Student: How does an antibody grip a surface that mixes lysine and arginine charges with aromatic rings and small polar loop residues? That is the problem at this site on the phage major tail protein, TP901-1 family.

Target: MAAVTTGKIARKYMAHFLDSGSLCGGTSGYERLGKDLEEYNVELNPDTETSKNIIGESTFKHNGYEVSSEADPYYAEADSVLSQKLQEIVDNRYTDDNLKTNAVEVHMWKEATSGAYEAYQQECYVTPTSYGGDTSGYQIPFTVNYVGERTKGTYNVTTGKFTAATSSVNTSSTGK

Starting Fv: VH: EVQLQQSGAELVRPGALVKLSCKASGFTFTDDTMHWVKQRPEQGLELIGWIDPENGSTIYDPKFQDKASITADTSSNTAYLQLSSLTSEDTAVYYCARVTDKPFDYWGQGTTLTVSS VL: DIKMTQSPSSMSASLGESVTITCKASRDVLEIVSWYQQKPWKSPKTLIYYSKKLADGVPSRFSGSGSGQDYSLTISSLESDDTATYYCLQLLDLPRTFGSGTKLELK

Computed backbone of the complex, before any changes:
């Protein structure tokens, strides 16, 4: 068990899973991202404003977050479910709920119980941004756009199950 | 006591369809996941896929996505593996196995499938 | 797919010896590795999970180690009952993948 209780948290302990099976109306199945990535960020993209009223008082307004990630490069493999789903999306130019799925972000430095780590599940849309690549291989890079509220819970690495926390509601970007 | 009781041996013709069963007892069927594993004669273990009986979600190894269909019936605590368009490559022993925080802690006894013309 | 390269494919050893079986993952699997023993005509049995944790009822002469991409199962003080085929499995990435197996024979 790789528990990180002190010091620097290595990047590999923040794991990202994508339900690639549910893409294009398929049967749920999660796949870990990051095979070819040197970097994968969950960009919060805060929408903020600062203004002054006519009597000189400054105000701050936080309009929420537009959360996204980019998976670039993504080298396609003929027997990969995610590769097949991305190819189907590009072949049909899908723009609807065929792109919709779920992502699970797992914090492997926070073990809740044996083999279960603190995690967050969130709805998202998977959007291929190009297809082609270079002499190293065929590529279909994509963007993950996170929507709705995050559900806090745990992810058990052996069962492959996310279990929502029964009493927690995590604040998500809900801006007005 | 945890038990996984699999259905009996099958002898079938090429091109047929077969449905194997795995009846669970001694634990809450919906709390864990059920995996199916293939073992060809004198070969290693291959994972076919799994099901979460709580919601019916399934995951398949891509090699089996067009071959296998995994289902579960929570009223009978039984998981099923359906194999279609059978060929001699499908001749194997098929195991069901429970996965908890202790992976594959209980295995069924295995079901021998023979595909012969 | 993560490839689990298991070696050796087979081995012979004497009673009382210590042997080590290795698995190399094609990527870091964060110690989410388990080890199984399968005797002829029987279902596999879990020996080790999370790389190092001994499963209930498994003798302490079995031990696991490793991190990152490199994992091993060590059997100390071999007994005749240890004749079996041994498999590693990674559970972090889908599809979950077994090593090809190591057949252990005594004598």
């Amino acid at each position: 068990m790789a528990a990180v209780t002190t010091g620097k948290i290595a990047r590999k302990y923040m794991a990202h899973f994508l339900d690639s099976g549910s893409l294009c109306g398929g049967t749920s199945g999660y796949e870990r991202l990051g095979k070819d990535l040197e970097e994968y960020n969950v960009e919060l993209n805060p929408d903020t404003e600062t203004s002054k009223n006519i009597i000189g008082e400054s105000t701050f307004k936080h309009n929420g977050y537009e959360v996204s990630s980019e998976a670039d490069p993504y080298y396609a493999e003929a027997d990969s479910v995610l590769s097949q789903k991305l190819q189907e999306i590009v072949d049909n130019r899908y723009t609807d709920d065929n792109l919709k799925t779920n992502a699970v972000e797992v914090h492997m430095w926070k073990e809740a119980t044996s083999g279960a780590y603190e995690a967050y599940q969130q709805e998202c849309y998977v959007t291929p941004t190009s297809y082609g690549g270079d002499t190293s291989g065929y590529q279909i890079p994509f963007t993950v756009n996170y929507v709705g509220e995050r559900t806090k819970g745990t992810y058990n690495v052996t069962t492959g199950k996310f279990t929502a926390a029964t009493s927690s509601v995590n604040t998500s970007s809900t801006g007005k | 006591e945890v038990q996984l009781q699999q259905s009996g041996a099958e002898l079938v013709r090429p091109g047929a369809l077969v449905k194997l069963s795995c009846k669970a007892s001694g634990f809450t069927f919906t709390d864990d996941t059920m995996h199916w594993v293939k073992q060809r004669p004198e070969q290693g273990l291959e994972l076919i896929g799994w099901i979460d009986p709580e919601n019916g979600s399934t995951i398949y190894d891509p090699k089996f996505q067009d071959k296998a269909s995994i289902t579960a019936d929570t009223s009978s605590n039984t998981a099923y593996l359906q194999l279609s368009s059978l060929t001699s490559e499908d001749t194997a022993v098929y195991y069901c196995a429970r996965v908890t925080d202790k992976p594959f802690d209980y295995w069924g006894q295995g079901t021998t499938l023979t595909v012969s013309s | 797919d993560i490839k689990m390269t298991q070696s050796p494919s087979s081995m012979s050893a004497s009673l009382g010896e210590s042997v080590t079986i290795t698995c190399k993952a094609s990527r870091d699997v964060l110690e989410i590795v388990s080890w199984y023993q399968q005797k002829p005509w029987k279902s596999p049995k879990t020996l080790i999970y999370y790389s190092k944790k001994l499963a209930d009822g498994v003798p302490s002469r079995f031990s696991g180690s490793g991190s990152g991409q490199d994992y091993s199962l060590t059997i100390s003080s071999l007994e005749s009952d240890d004749t079996a085929t041994y498999y590693c499995l990674q559970l972090l990435d889908l599809p979950r993948t077994f090593g090809s197996g190591t057949k252990l024979e005594l004598k």

Tutor: Every structure and binding outcome here is predicted rather than measured. H: and L: mark the antibody's heavy and light chains, each numbered sequentially; target residues have no prefix.

Student: In CDR-L1, L:L30 rests against K12, Y13 and M108. What does L:L30K do?

Tutor: The design is expected to be a much weaker binder. No reliable pose emerges. Lysine probably spoils a nonpolar contact while bringing positive charge near K12.

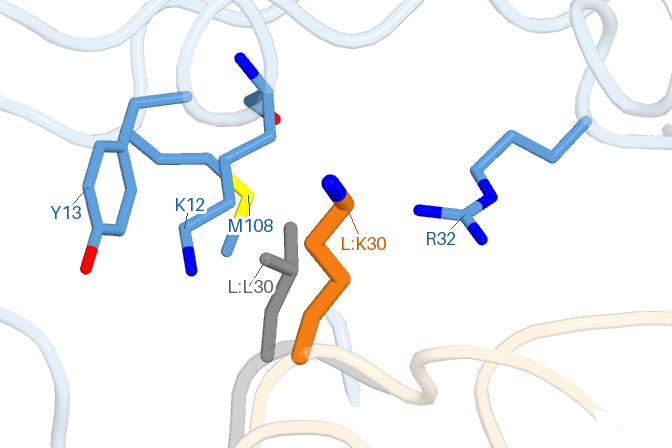
L:L30K, laid onto the earlier pose, near K12, Y13, R32 and M108, with the old side chain gray, the new orange and the target blue. The close-ups each come from a single predicted structure, whose polar contacts are dashed; a bond that most other predictions lack is treated as absent in the text.

Student: What about H:D32F with L:L92Y? The aspartate grazes K161, and the leucine lies against R32.

Tutor: Again, expect a much weaker binder, with no trustworthy pose. Either ring might crowd the interface, but their effects can't be separated.

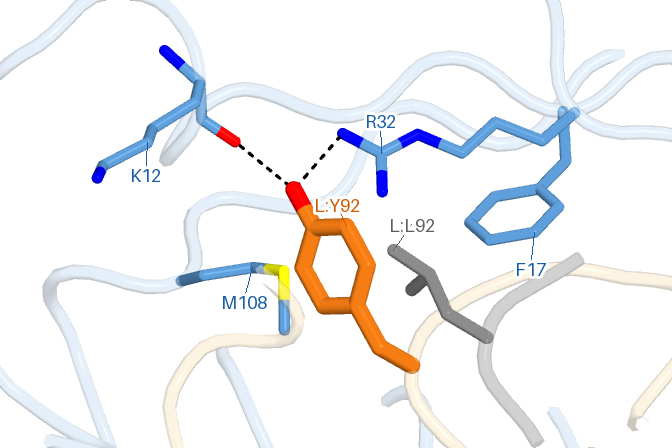
L:L92Y with K12, F17, R32 and M108.

Student: L:L91, in CDR-L3, only brushes V157 and T158. And L:L91A?

Tutor: That is expected to be a weaker binder. Alanine still brushes both, but H:T33 loses its hydrogen bond to T159's backbone. Perhaps a lone methyl supports the neighboring loops poorly.

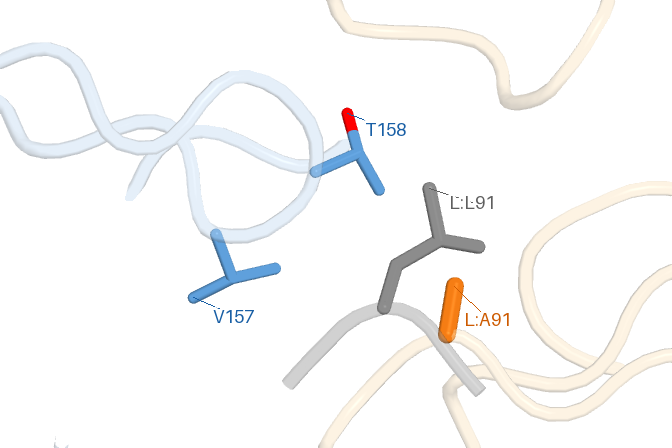
L:L91A beside V157 and T158.

Student: L:D28 forms a salt bridge with K12, and L:E31 touches A2. How do L:D28G and L:E31F fare together?

Tutor: A weaker binder is predicted. Phenylalanine covers M1, A2 and A3, but glycine makes no lasting contact. Losing the bridge may outweigh the added packing.

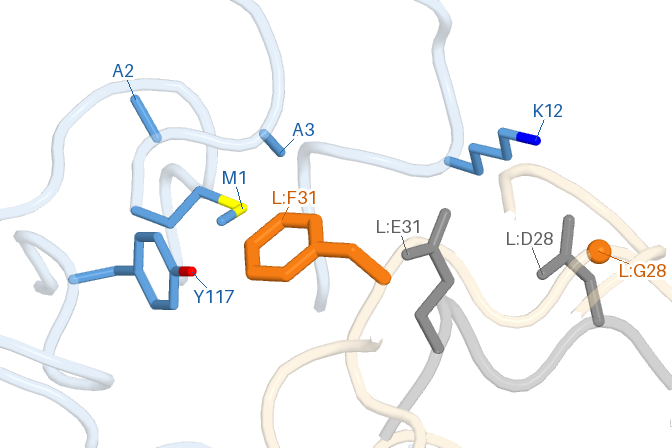
L:E31F and L:D28G with M1, A2, A3, K12 and Y117.

Student: L:R27 lies against K35, a like charge. What about L:R27W?

Tutor: This one is expected to be a stronger binder and becomes the working design. Tryptophan spreads across R32, L33, G34 and K35, probably replacing repulsion with broad packing.

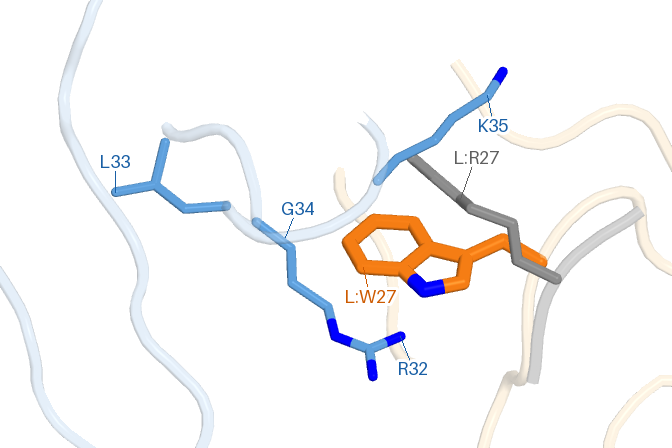
L:R27W alongside R32, L33, G34 and K35.

Student: H:I59, in CDR-H2, now has no steady target contact. Does H:I59G matter?

Tutor: It gives what is expected to be a stronger binder, so it joins the working design. Glycine makes no steady contact either, but L:E31 gains a salt bridge to K12 and a hydrogen bond to Y13. The local contacts don't explain this distant effect.

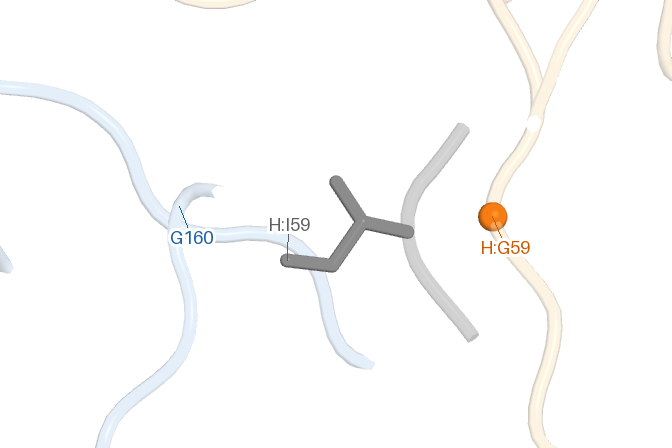
H:I59G with G160.

Student: H:T100 bonds to T158 through its backbone, and L:L30 still meets K12, Y13 and M108. What of H:T100S with L:L30R?

Tutor: The pair is expected to make a much weaker binder. Serine keeps the bond. Arginine hydrogen-bonds to the backbones of A2 and M108, but the pose shifts and L:W27 loses most of its packing. Given the lysine result, I suspect the positive charge.

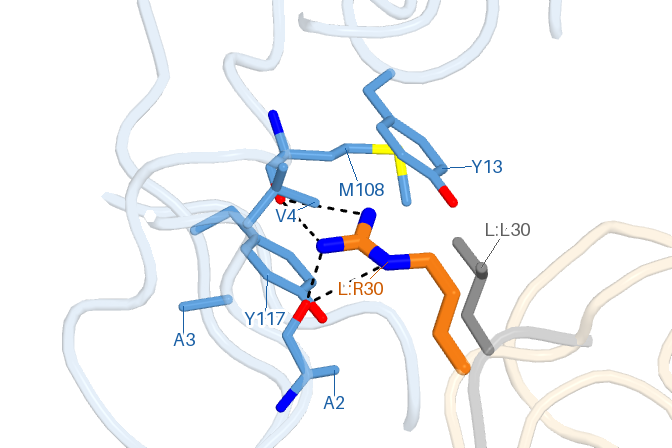
L:L30R near A2, Y13 and M108, with the old binder laid onto the new pose.

Student: L:Y50 sits against G115 and T158, while L:R96 bonds to the backbones of T158 and T159. Suppose we take L:Y50Q and L:R96Q?

Tutor: Predicted binding is about the same, so neither is kept. L:Q50 only skims the target, while L:Q96 retains the T158 bond. Perhaps that bond needs a donor more than a charge.

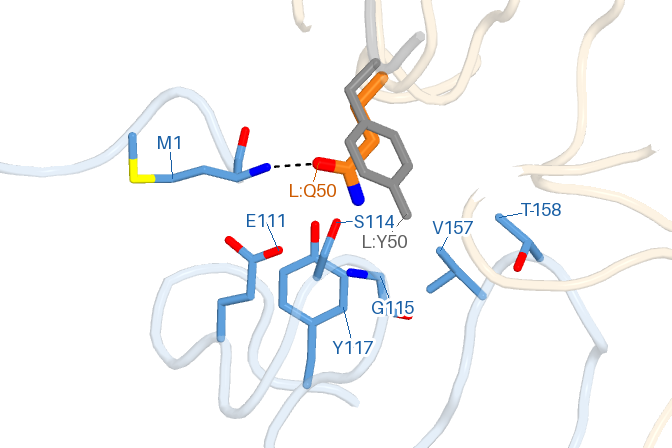
L:Y50Q with S114, G115, V157 and T158.

Student: L:D28 now pairs with K12 and bonds to R32 through its backbone. What does L:D28P do?

Tutor: A much weaker binder is expected. The pose moves, proline's backbone bonds to Y13 instead, and L:E31 loses K12 and Y13. Proline lacks both the charge and a backbone NH, which probably unsettles the loop's anchoring.

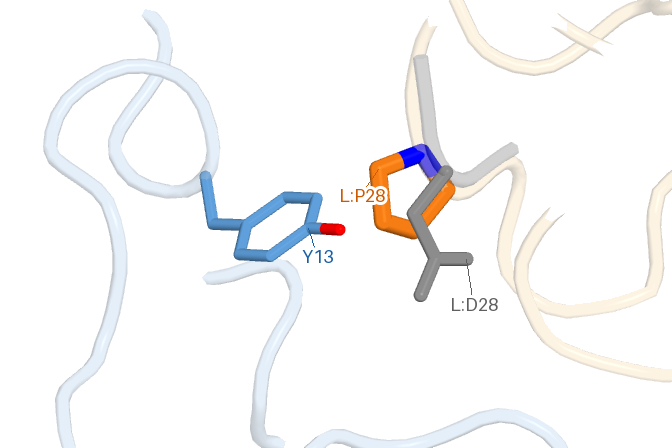
L:D28P beside Y13, with the old binder laid onto the new pose.

Student: In CDR-H3, H:D101 touches S114. How about H:D101E?

Tutor: The prediction is a weaker binder. Glutamate only grazes N156 and T159, and the pose shifts, stripping most of L:W27's contacts. The charge is unchanged, so the extra length may fit poorly.

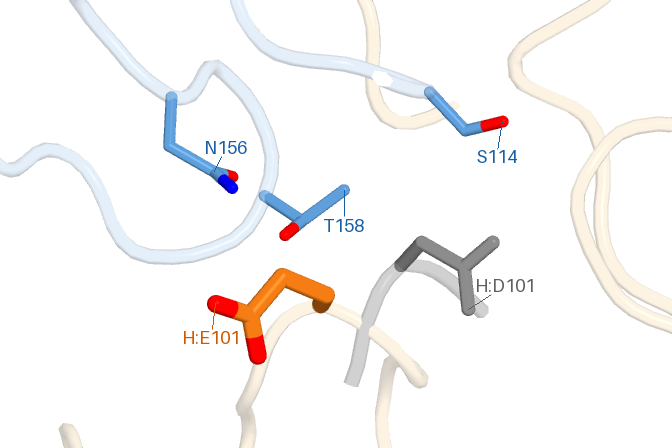
H:D101E with S114, N156 and T158.

Student: H:E54 began paired with K161 but now holds no steady contact. And H:E54M?

Tutor: Expect neither a stronger nor a weaker binder; it isn't kept. Methionine finds no partner either. H:D52 loses its bridge to K161, apparently at little net cost.

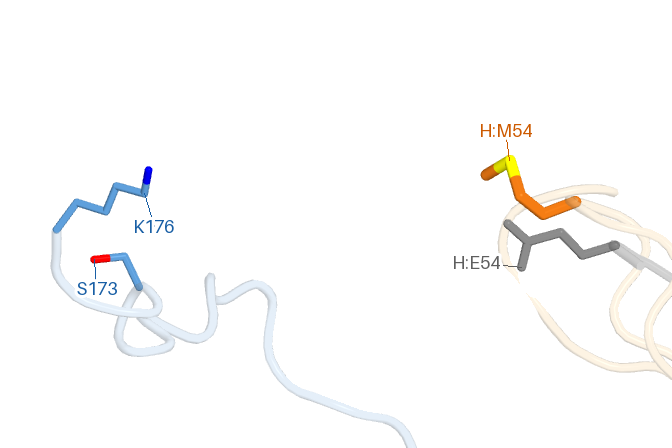
H:E54M with S173 and K176.

Student: L:L91 now just brushes V157. What happens with L:L91P?

Tutor: It is expected to be a stronger binder, and the working design takes it on. Proline settles against T158, and L:L92 reaches V157. The ring may shape the loop and supply packing that alanine could not.

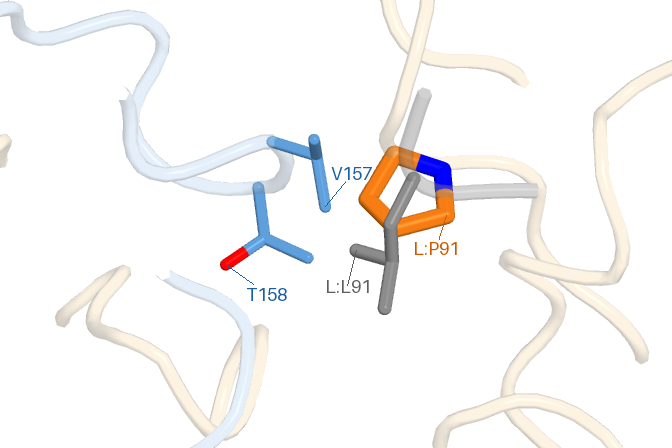
L:L91P beside V157 and T158.

Student: L:I32 leans on V157. What about L:I32D?

Tutor: This design is expected to be a weaker binder. Aspartate hardly reaches V157 or T158, and both H:T100 and L:Y50 lose T158. A carboxylate probably makes a poor neighbor for valine.

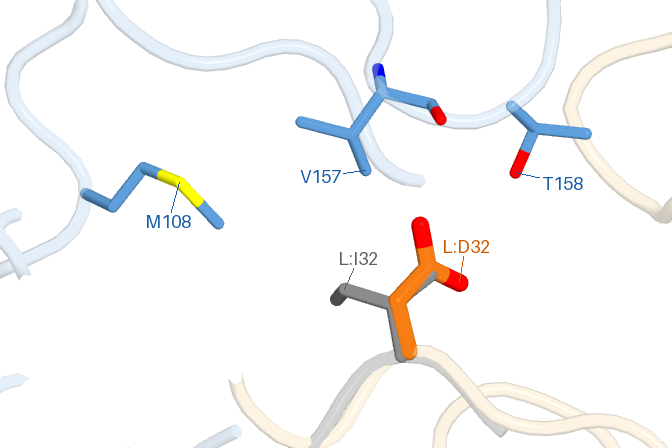
L:I32D with M108, V157 and T158.

Student: L:Y50 contacts G115 and T158, and L:P91 contacts T158. How do L:Y50F and L:P91T fare?

Tutor: Together they yield what is expected to be a stronger binder, and both are kept. Phenylalanine meets G115 and V157. Threonine keeps the T158 packing and hydrogen-bonds to V157's backbone, while H:W50 gains T159 and K161. The fit along this loop probably improves, though neither substitution can be credited alone.

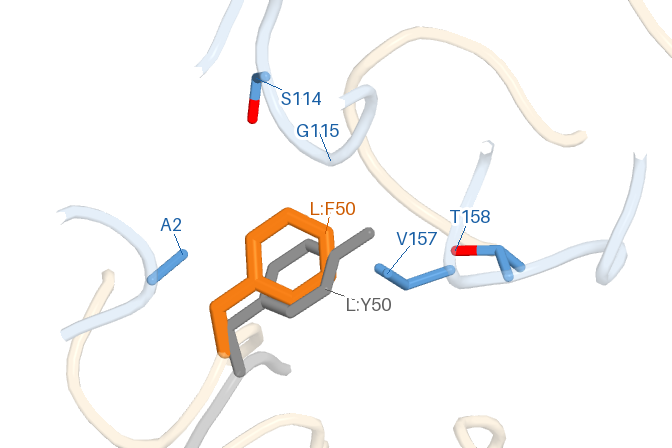
L:Y50F with S114, G115, V157 and T158.

Student: Which design is best overall?

Tutor: That one, carrying H:I59G, L:R27W, L:Y50F and L:L91T. It is expected to be a much stronger binder than the start.

Final Fv: VH: EVQLQQSGAELVRPGALVKLSCKASGFTFTDDTMHWVKQRPEQGLELIGWIDPENGSTGYDPKFQDKASITADTSSNTAYLQLSSLTSEDTAVYYCARVTDKPFDYWGQGTTLTVSS VL: DIKMTQSPSSMSASLGESVTITCKASWDVLEIVSWYQQKPWKSPKTLIYFSKKLADGVPSRFSGSGSGQDYSLTISSLESDDTATYYCLQTLDLPRTFGSGTKLELK

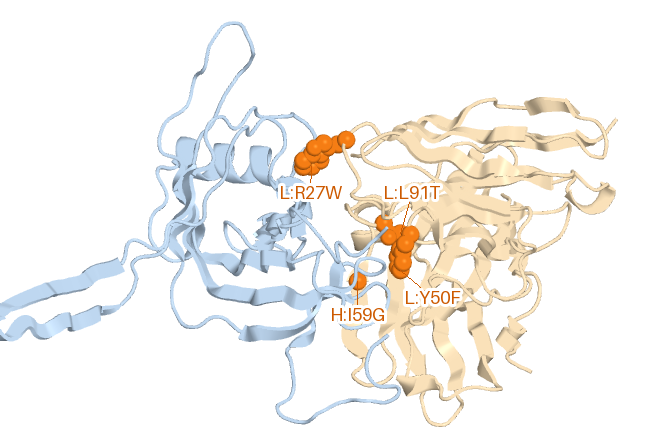
The whole final complex, target pale blue and binder pale orange, with side chains that differ from the start as orange spheres.

Student: So what does this target want?

Tutor: Around K12, Y13 and M108, the predictions favor acids at L:28 and L:31 with leucine at L:30. Along R32 to K35, they favor tryptophan at L:27, with L:L92 and L:D93 also holding R32.

Around V157 and T158, they favor nonpolar side chains at L:32 and L:50, compact threonine or proline at L:91, and a hydrogen-bond donor at L:96. On the heavy chain, H:W50 and H:D52 meet K161 in the final model, and glycine is preferred to isoleucine at H:59.

They argue against positive charge at L:27 or L:30, losing the aspartate at L:28, an acid at L:32, alanine at L:91, lengthening H:D101, and placing aromatics at H:32 and L:92 together.